# Changes to a nanobody designed against an HPt domain-containing protein

The target was an HPt domain-containing protein, with the sequence: MEQHYKLIRVRELADNDEEFVATLVGAFLEEVPEDAERLKKAVADKNYFEAYQAAHKMKPTIDLFELGVLDILIEVQDWGKFEKKEMDITNQLHTVLTAVENTVNEMKLDFNL

The starting binder was a nanobody (VHH), numbered sequentially along its chain: DVQLVESGGGLVNPGGSLRLSCAASGRPISRNIVGWFRQAPGKEREFVVAIDFQGLTLDAVSLEGRFTISRDNAKNTVYLQINSLRPEDTAVYYCASQKRVSLTISDEASEYDYWGQGTLVTVSS

Backbone model:
């Protein structure tokens, strides 16, 4: 429970309303896997602008739920933003995608989904 | 069900500033994305700025940061501060809110479920 994500900041913003916390987790599960797939495809296609946009969109959510990979996500974002053609971003991308996958799986278990 | 009522529109001189209000009733809007759109005569409604439940904002890039959104949850009210007003800012300004909770702000009007009646801002030339 809460090994791959944390709800402390989410609970603070929700004023400890557990129904709203569950609603926010639901929004994570609906939105973030799609963003992660968009990011994965963009990197594979070397579509730097699309990778930048996908990573940039994910940052506030990755930070809020404290997946622990915000700095690494920023590296992927900057690879896209500055078109760092000589940089191999594969390991950083894998770390982000793994954190998202682990978080999704844990959230589904924690919220009986 | 949420009712949104905009106020604060009027006639202003170029270079001036104006603060619009969007008062919500029926339900709290503190948990939902609230946005401002505008529609100039003969033009389509365009996204201005929006704010989410944690206070993060998305601004229309073309407006160059002249539009600042804020929220006062105690008053169930959202504000739009418009600075350095130009004649092209003349439009009816609409407040809008999403029914569902979302983690990502959309600039698409079709993603907003509740709309106010609008308040007219006229910038003299």
């Amino acid at each position: 429970m809460e090994q791959h994500y944390k709800l402390i900041r989410v609970r603070e913003l929700a004023d400890n309303d557990e129904e709203f916390v569950a609603t926010l987790v639901g929004a994570f599960l609906e939105e973030v896997p799609e963003d992660a797939e968009r990011l994965k495809k963009a990197v594979a296609d070397k579509n730097y602008f699309e990778a930048y946009q996908a990573a940039h969109k994910m940052k506030p959510t990755i930070d809020l739920f404290e997946l622990g990979v915000l700095d690494i996500l920023i590296e992927v974002q900057d690879w896209g933003k500055f078109e760092k053609k000589e940089m191999d971003i594969t390991n950083q991308l894998h770390t982000v995608l793994t954190a998202v996958e682990n978080t999704v799986n844990e959230m589904k278990l924690d919220f009986n989904l | 069900d949420v009712q949104l009522v905009e106020s604060g529109g009027g006639l202003v001189n170029p270079g001036g500033s104006l603060r619009l209000s969007c008062a919500a009733s029926g339900r709290p809007i503190s948990r939902n994305i609230v946005g401002w759109f505008r529609q100039a005569p003969g033009k389509e409604r365009e996204f201005v700025v929006a704010i989410d439940f944690q206070g993060l904002t998305l601004d229309a890039v073309s407006l160059e940061g002249r539009f600042t959104i804020s929220r006062d949850n105690a008053k169930n009210t959202v504000y739009l501060q418009i600075n350095s007003l130009r004649p092209e800012d003349t439009a009816v300004y609409y407040c809008a809110s999403q029914k569902r909770v979302s983690l990502t702000i959309s600039d698409e009007a079709s993603e907003y479920d509740y709309w106010g009646q609008g308040t007219l801002v006229t910038v003299s030339s």

All structures and binding effects described here were computed, and none was measured.

## Round 1: R100K+E108Y

Both changes lay in the binder's CDR3 loop, where Arg100 formed a salt bridge with target Glu30 and Glu108 made no lasting contact. The R100K+E108Y form was predicted to grip the target about as tightly as the starting design, which remained the current lead. Lys100, also positively charged, kept the salt bridge, and Tyr108 found no partner. Binder Leu103 gained packing against target Glu31.

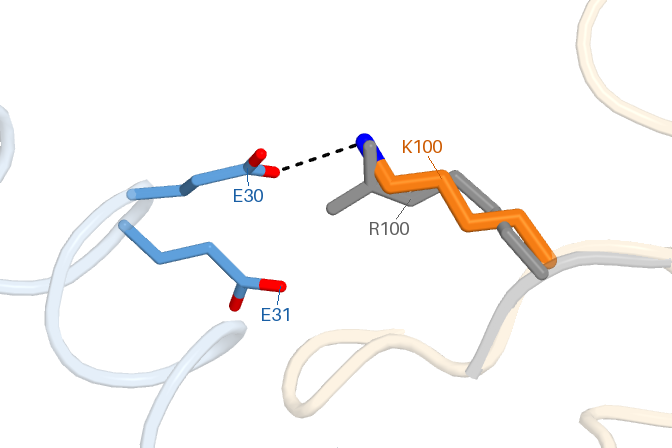
R100K near target Glu30 and Glu31, with the old side chain in gray, the new one in orange and target residues in blue. Throughout, dashed lines are the polar contacts of just the one model drawn; the text counts only contacts that most of the models share.

## Round 2: S102P+L103I

In CDR3, Ser102 only grazed target Glu31, while Leu103 rested against target Ala27, Phe28 and Phe65 and hydrogen-bonded to Glu31 through its backbone. Relative to the current lead, S102P+L103I was predicted to bind far worse, and it was dropped. No reliable bound structure emerged. Proline restricts the backbone and isoleucine branches close to it, so either could have distorted the loop.

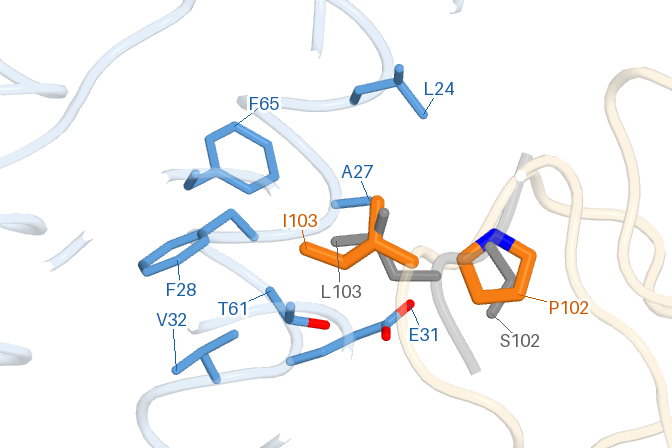
S102P+L103I among target residues including Ala27, Phe28, Glu31 and Phe65.

## Round 3: P28T

Binder Pro28, in CDR1, had no persistent contact with the target. When introduced into this binder, P28T had essentially no effect on computed binding and was not kept. Thr28 also stayed clear of the target, which probably explained the tolerance, although binder Leu56 lost its contact with target Pro60.

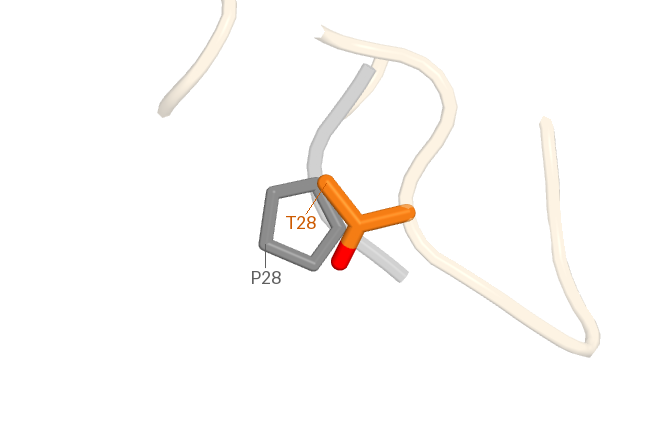
P28T, with no target residue near enough to be drawn.

## Round 4: L103K

This change put a charged side chain in place of binder Leu103, which lay against target Ala27, Phe28 and Phe65. The L103K form was predicted to grip the target far less tightly than the current lead and was discarded. It could not be placed on the target with confidence. The likely cause was the cost of burying a charge among nonpolar residues.

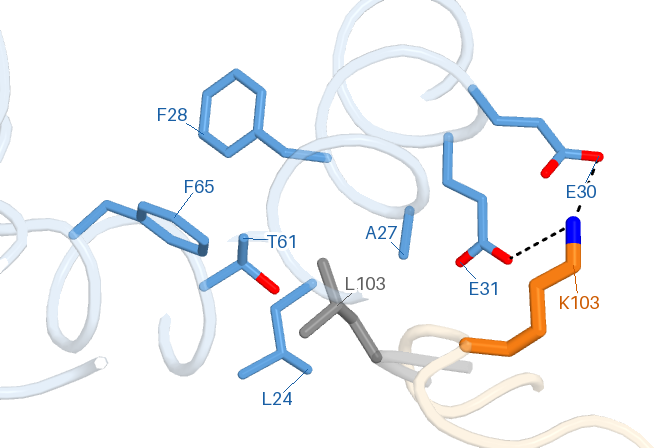
L103K with surrounding target residues, including Ala27, Phe28 and Phe65.

## Round 5: R31N+Q54M

Arg31 in CDR1 touched target Asp17 and Phe20 and formed a salt bridge with Asp17, while Gln54 in CDR2 touched target Leu13. Relative to the current lead, R31N+Q54M was expected to bind worse, and the pair was set aside. Asn31 retained only Phe20, whereas Met54 reached target Leu64 as well as Leu13. The lost salt bridge was a plausible cause, but this round did not separate the changes.

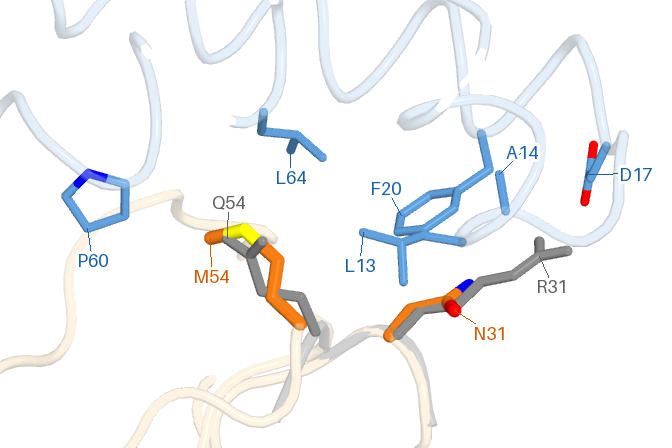
R31N+Q54M near target residues including Leu13, Asp17, Phe20 and Leu64.

## Round 6: R100H

Histidine replaced binder Arg100, the salt-bridge partner of target Glu30. When introduced into this binder, R100H left predicted binding about the same, and the current lead stood. His100 made no stable contact, and binder Thr104 lost its backbone hydrogen bond to target Glu31. The arginine's salt bridge therefore appeared to contribute little.

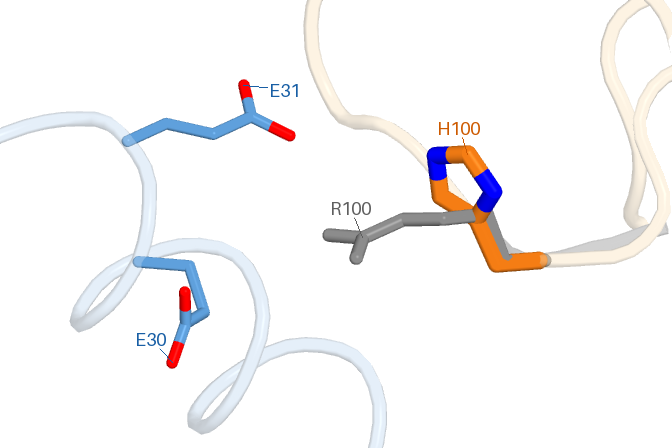
R100H beside target Glu30 and Glu31.

## Round 7: S102Y

Binder Ser102, in only marginal contact with target Glu31, became the much larger tyrosine. The S102Y form was modelled to grip the target about as tightly as the current lead and was not adopted. Both Tyr102 and binder Leu103 now leaned against Glu31. The position seemed to have room for a ring but to gain little from it.

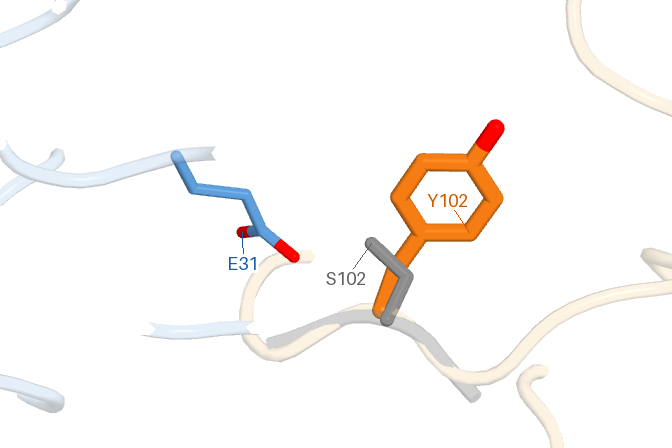
S102Y next to target Glu31.

## Round 8: R100K

Binder Arg100, paired with target Glu30, was changed to lysine, this time alone. Relative to the current lead, R100K was predicted to bind better, and it was carried forward. Lys100 made the same salt bridge, so the contacts did not explain the gain. Comparison with round 1 suggested that E108Y had offset the benefit there.

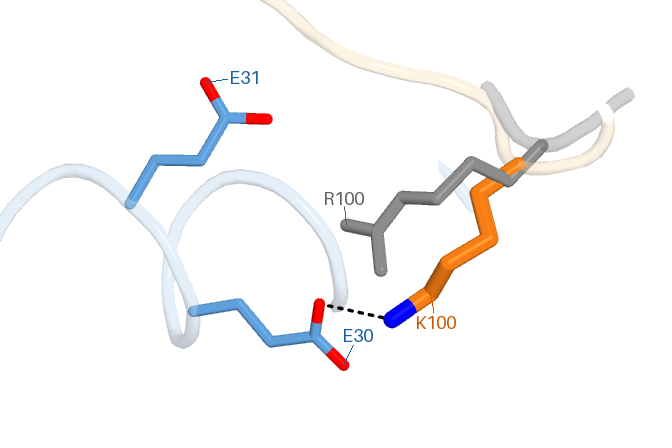
R100K alongside target Glu30 and Glu31.

## Round 9: L103F+S110E

In the current lead, Leu103 touched target Ala27, Phe28, Glu31 and Phe65, while Ser110, also in CDR3, had no regular partner. When introduced into this binder, L103F+S110E improved predicted binding, and both changes joined R100K in the current lead.

Phe103 kept the backbone hydrogen bond to Glu31 and covered target Leu24, Ala27, Phe28, Thr61, Leu64 and Phe65. Binder Ser102 gained a hydrogen bond to Glu31, and binder Phe53 lost contact with target Phe20. The larger ring probably filled this mostly nonpolar patch on the target's helices more completely. Glu110 stayed off the interface, although a contribution from it could not be excluded.

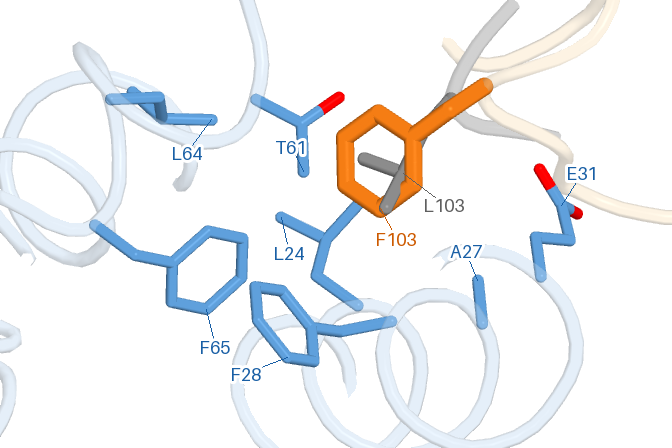
L103F among target Leu24, Ala27, Phe28, Glu31, Thr61, Leu64 and Phe65.

## Round 10: F103Y

This change added a hydroxyl to binder Phe103, whose contacts stretched from target Leu24 and Phe28 to Thr61, Leu64 and Phe65. The F103Y form was predicted to grip the target about as tightly, so the current lead kept phenylalanine. Tyr103 hydrogen-bonded to the backbone of Leu24 and lay against target Glu31, but gave up Thr61 and Leu64. These gains and losses may have cancelled.

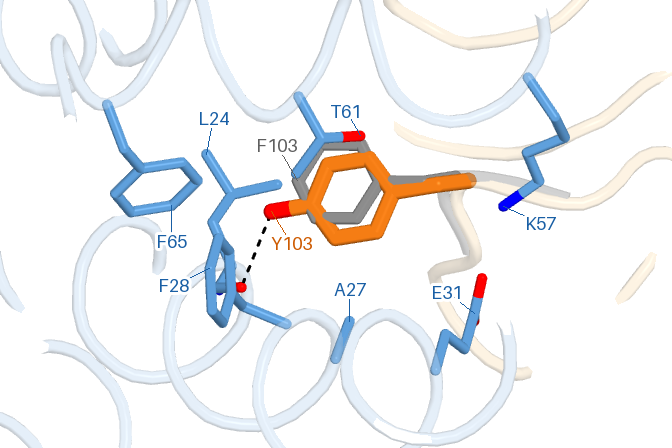
F103Y with target residues including Leu24, Phe28, Glu31 and Phe65.

## Round 11: R31L+F53W

Binder Arg31 engaged target Asp17 and Phe20, and Phe53 in CDR2 sat against target Leu13 and Leu24. Relative to the current lead, R31L+F53W was computed to bind far worse and was rejected. Leu31 kept only Phe20, while Trp53 held both leucines and added target Leu64. The missing salt bridge, crowding by the bulky tryptophan, or both could have been responsible.

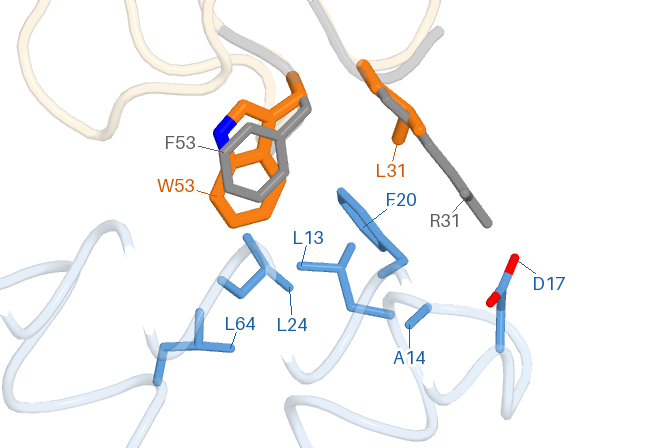
R31L+F53W near target residues including Leu13, Asp17, Phe20 and Leu24.

## Round 12: R31Y+F103V

These changes replaced binder Arg31, the partner of target Asp17, and binder Phe103, which covered the patch around target Ala27 and Phe65. When introduced into this binder, R31Y+F103V severely impaired predicted binding, and the current lead was retained. The modelled complex was too uncertain to assign contacts. Removing a charge pair while shrinking a well-packed side chain plausibly weakened both sites.

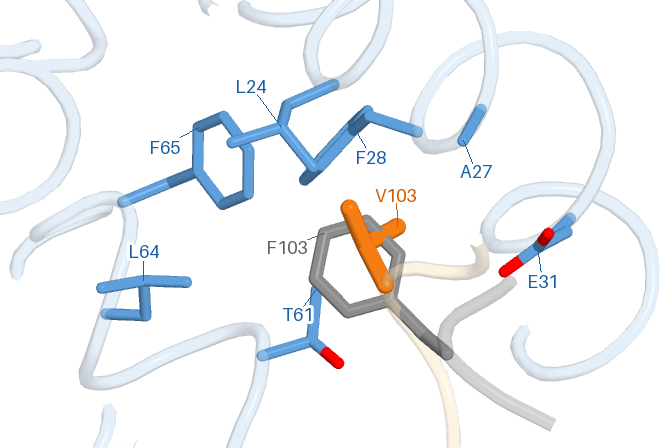
F103V amid target residues including Leu24, Ala27, Leu64 and Phe65.

## Round 13: F103I

Isoleucine replaced the ring of binder Phe103, which touched target Leu24, Ala27, Phe28, Thr61, Leu64 and Phe65. The F103I form was predicted to grip the target far less tightly than the current lead and was dropped.

Ile103 kept these neighbours except Leu64 and made backbone hydrogen bonds to target Glu31 and Thr61. Elsewhere, binder Phe53 and Gln54 gained contact with target Phe20 and Leu64, respectively. However, binder Arg31 lost its packing against target Asp17, Lys100 its salt bridge to target Glu30, and Thr104 its hydrogen bond to target Lys57. A side chain branched near the backbone may have shifted how the whole binder sat, suggesting that shape mattered here as well as hydrophobicity.

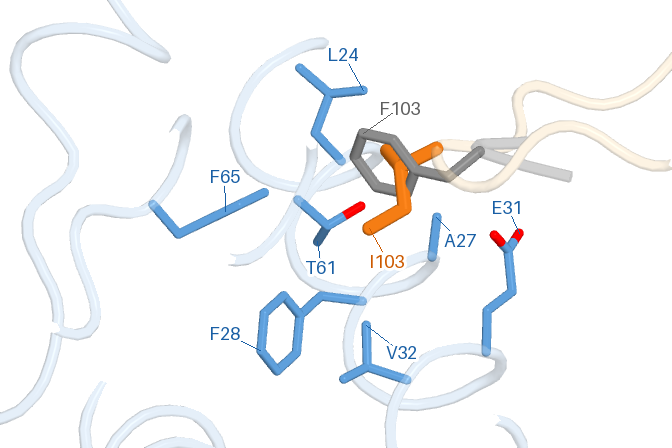
F103I with target residues including Leu24, Phe28, Thr61 and Phe65.

## Round 14: R31W+K100Y

Aromatic residues replaced binder Arg31 and Lys100, which formed salt bridges with target Asp17 and Glu30, respectively. Relative to the current lead, R31W+K100Y was expected to bind far worse and was not kept. Trp31 lay against target Leu13, Ala14 and Phe20, Tyr100 had no lasting contact, and binder Phe103 traded packing with target Leu64 for Glu31. The new nonpolar contacts apparently could not make up for the lost charge pairs, of which round 6 suggested the one with Glu30 mattered less.

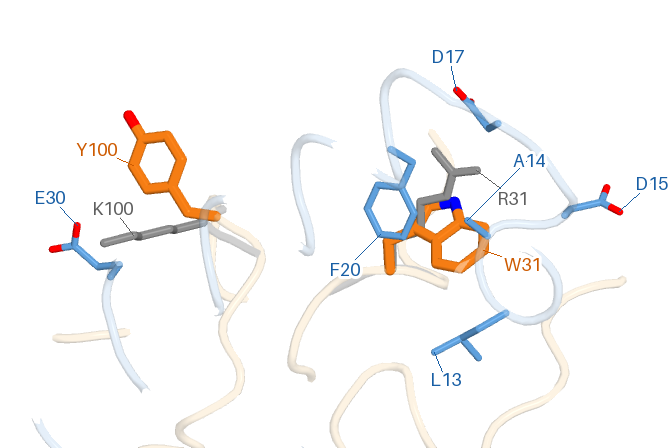
R31W+K100Y near target residues including Leu13, Asp17, Phe20 and Glu30.

## Round 15: R31M

Binder Arg31, in contact with target Asp17 and Phe20, was changed alone to the long but uncharged methionine. When introduced into this binder, R31M impaired computed binding, so the current lead kept arginine. Met31 held Phe20 but lost Asp17, and binder Phe103 again shifted its packing from target Leu64 to Glu31. This single change gave the clearest sign that the charge pair with Asp17 mattered.

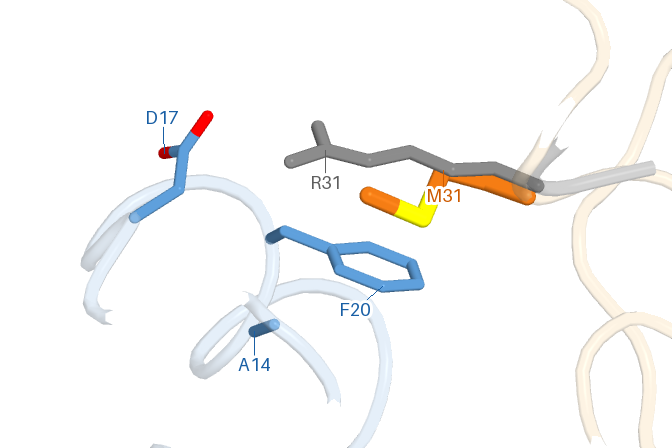
R31M beside target Ala14, Asp17 and Phe20.

## Round 16: F53L

Binder Phe53, resting on target Leu13 and Leu24, became the smaller leucine. The F53L form was predicted to grip the target more tightly and became the current lead. Leu53 kept both contacts. Its neighbour Gln54 gained a hydrogen bond to the backbone of target Pro60 and contact with target Leu64, while binder Phe103 lost target Phe28. The smaller side chain may have let CDR2 settle closer, which would also fit the result for the tryptophan-containing pair in round 11.

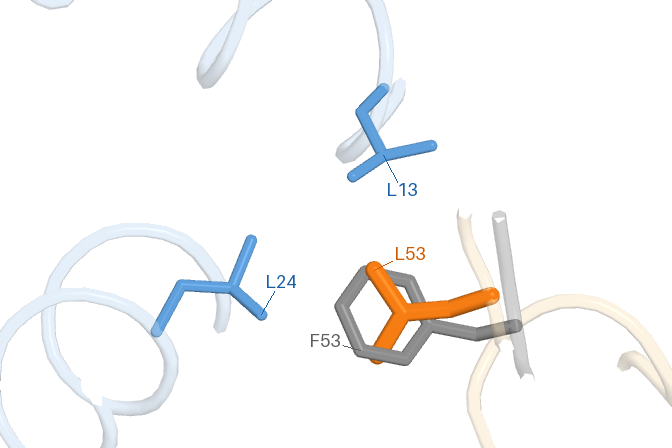
F53L next to target Leu13 and Leu24.

## Round 17: Q54M

Methionine replaced binder Gln54, which now hydrogen-bonded to the backbone of target Pro60 and touched target Leu64. Relative to the current lead, Q54M was predicted to bind about the same and was not adopted. Met54 lay against both residues, so nonpolar contact probably compensated for the lost hydrogen bond.

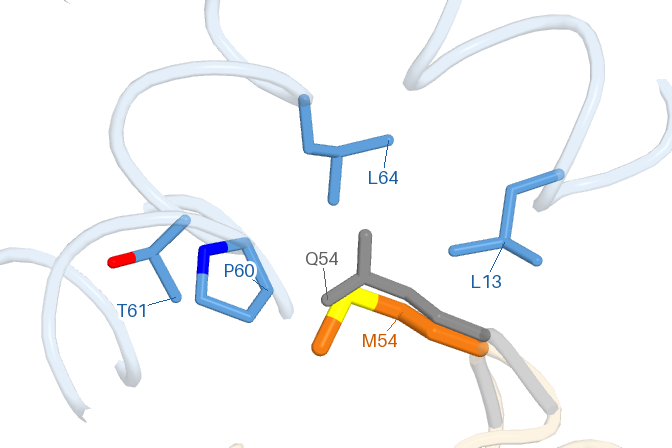
Q54M among target Leu13, Pro60, Thr61 and Leu64.

## Round 18: S102T

Binder Ser102, hydrogen-bonded to target Glu31, became threonine. When introduced into this binder, S102T had no appreciable effect on modelled binding, and serine was retained. Thr102 also carries a hydroxyl and preserved the hydrogen bond, while its extra methyl group apparently added little.

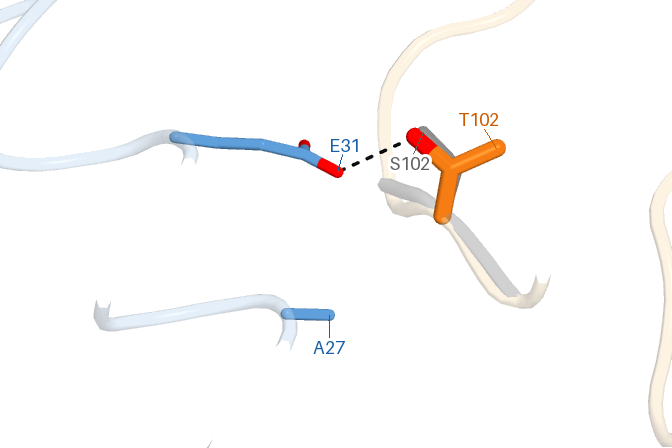
S102T near target Ala27 and Glu31.

## Round 19: R31H+S102Y

Binder Arg31 engaged target Asp17 and Phe20, and binder Ser102 hydrogen-bonded to target Glu31. The R31H+S102Y form was predicted to grip the target less tightly than the current lead and was set aside. His31 kept only Phe20, Tyr102 merely brushed Glu31, and binder Val101 lost target Thr23. Histidine is shorter than arginine and mostly uncharged, so the missing salt bridge was again a likely factor. S102Y had been neutral in round 7, but here it removed a hydrogen bond and may have contributed.

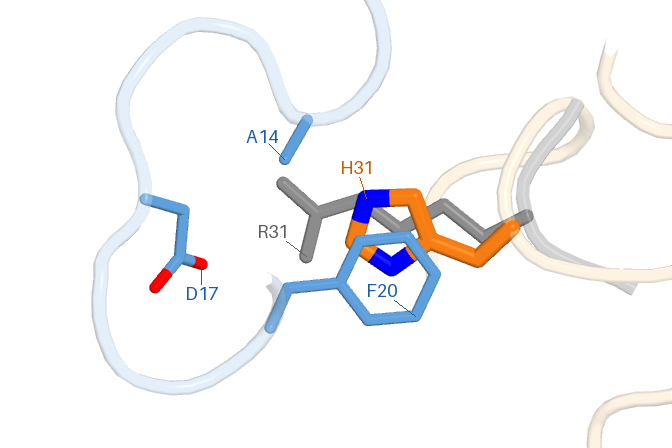
R31H alongside target Ala14, Asp17 and Phe20.

## Final design: F53L+R100K+L103F+S110E

The best design overall had the sequence: DVQLVESGGGLVNPGGSLRLSCAASGRPISRNIVGWFRQAPGKEREFVVAIDLQGLTLDAVSLEGRFTISRDNAKNTVYLQINSLRPEDTAVYYCASQKKVSFTISDEAEEYDYWGQGTLVTVSS

It combined the changes from rounds 8, 9 and 16. It was predicted to bind far better than the starting nanobody, and its interface was modelled with confidence.

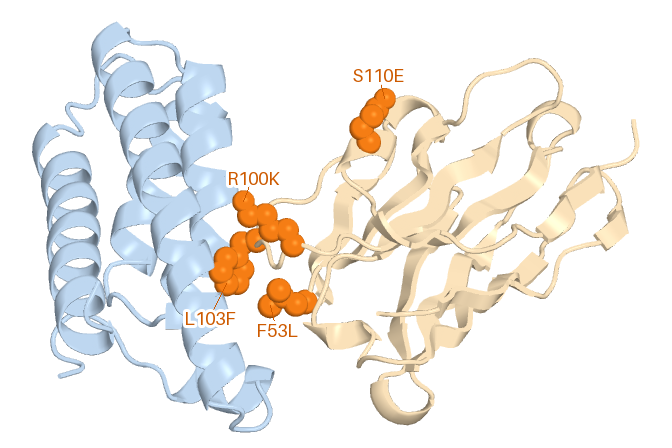
The whole final complex, with the target in pale blue, the binder in pale orange and the side chains that differ from the start as orange spheres.

## What the predictions favored against this target

The predictions favored a binder that covered a nonpolar helical surface and paired with the charged residues around it. Binder position 103 did best with an aromatic ring, phenylalanine or tyrosine, against target Leu24, Ala27 and Phe65. Position 31 favored arginine, which both lay against target Phe20 and formed a salt bridge with Asp17 in a target loop. At position 53, leucine suited target Leu13 and Leu24 better than phenylalanine did. Lysine was preferred at position 100, opposite target Glu30, for reasons the contacts did not reveal.

Binder positions 54 and 102 were more permissive, accepting methionine and threonine, respectively. The interface was completed by binder Leu56 on target Pro60, Val101 on target Phe20 and Thr23, and Thr104 hydrogen-bonded to target Glu31 and Lys57. These residues were never varied, so their preferences remained unknown.

The predictions argued against lysine or isoleucine at binder position 103 and against replacing Arg31, since every design lacking it fared worse. Proline at 102, valine at 103, tryptophan at 53 and tyrosine at 100 also warranted caution, although each appeared only alongside another change.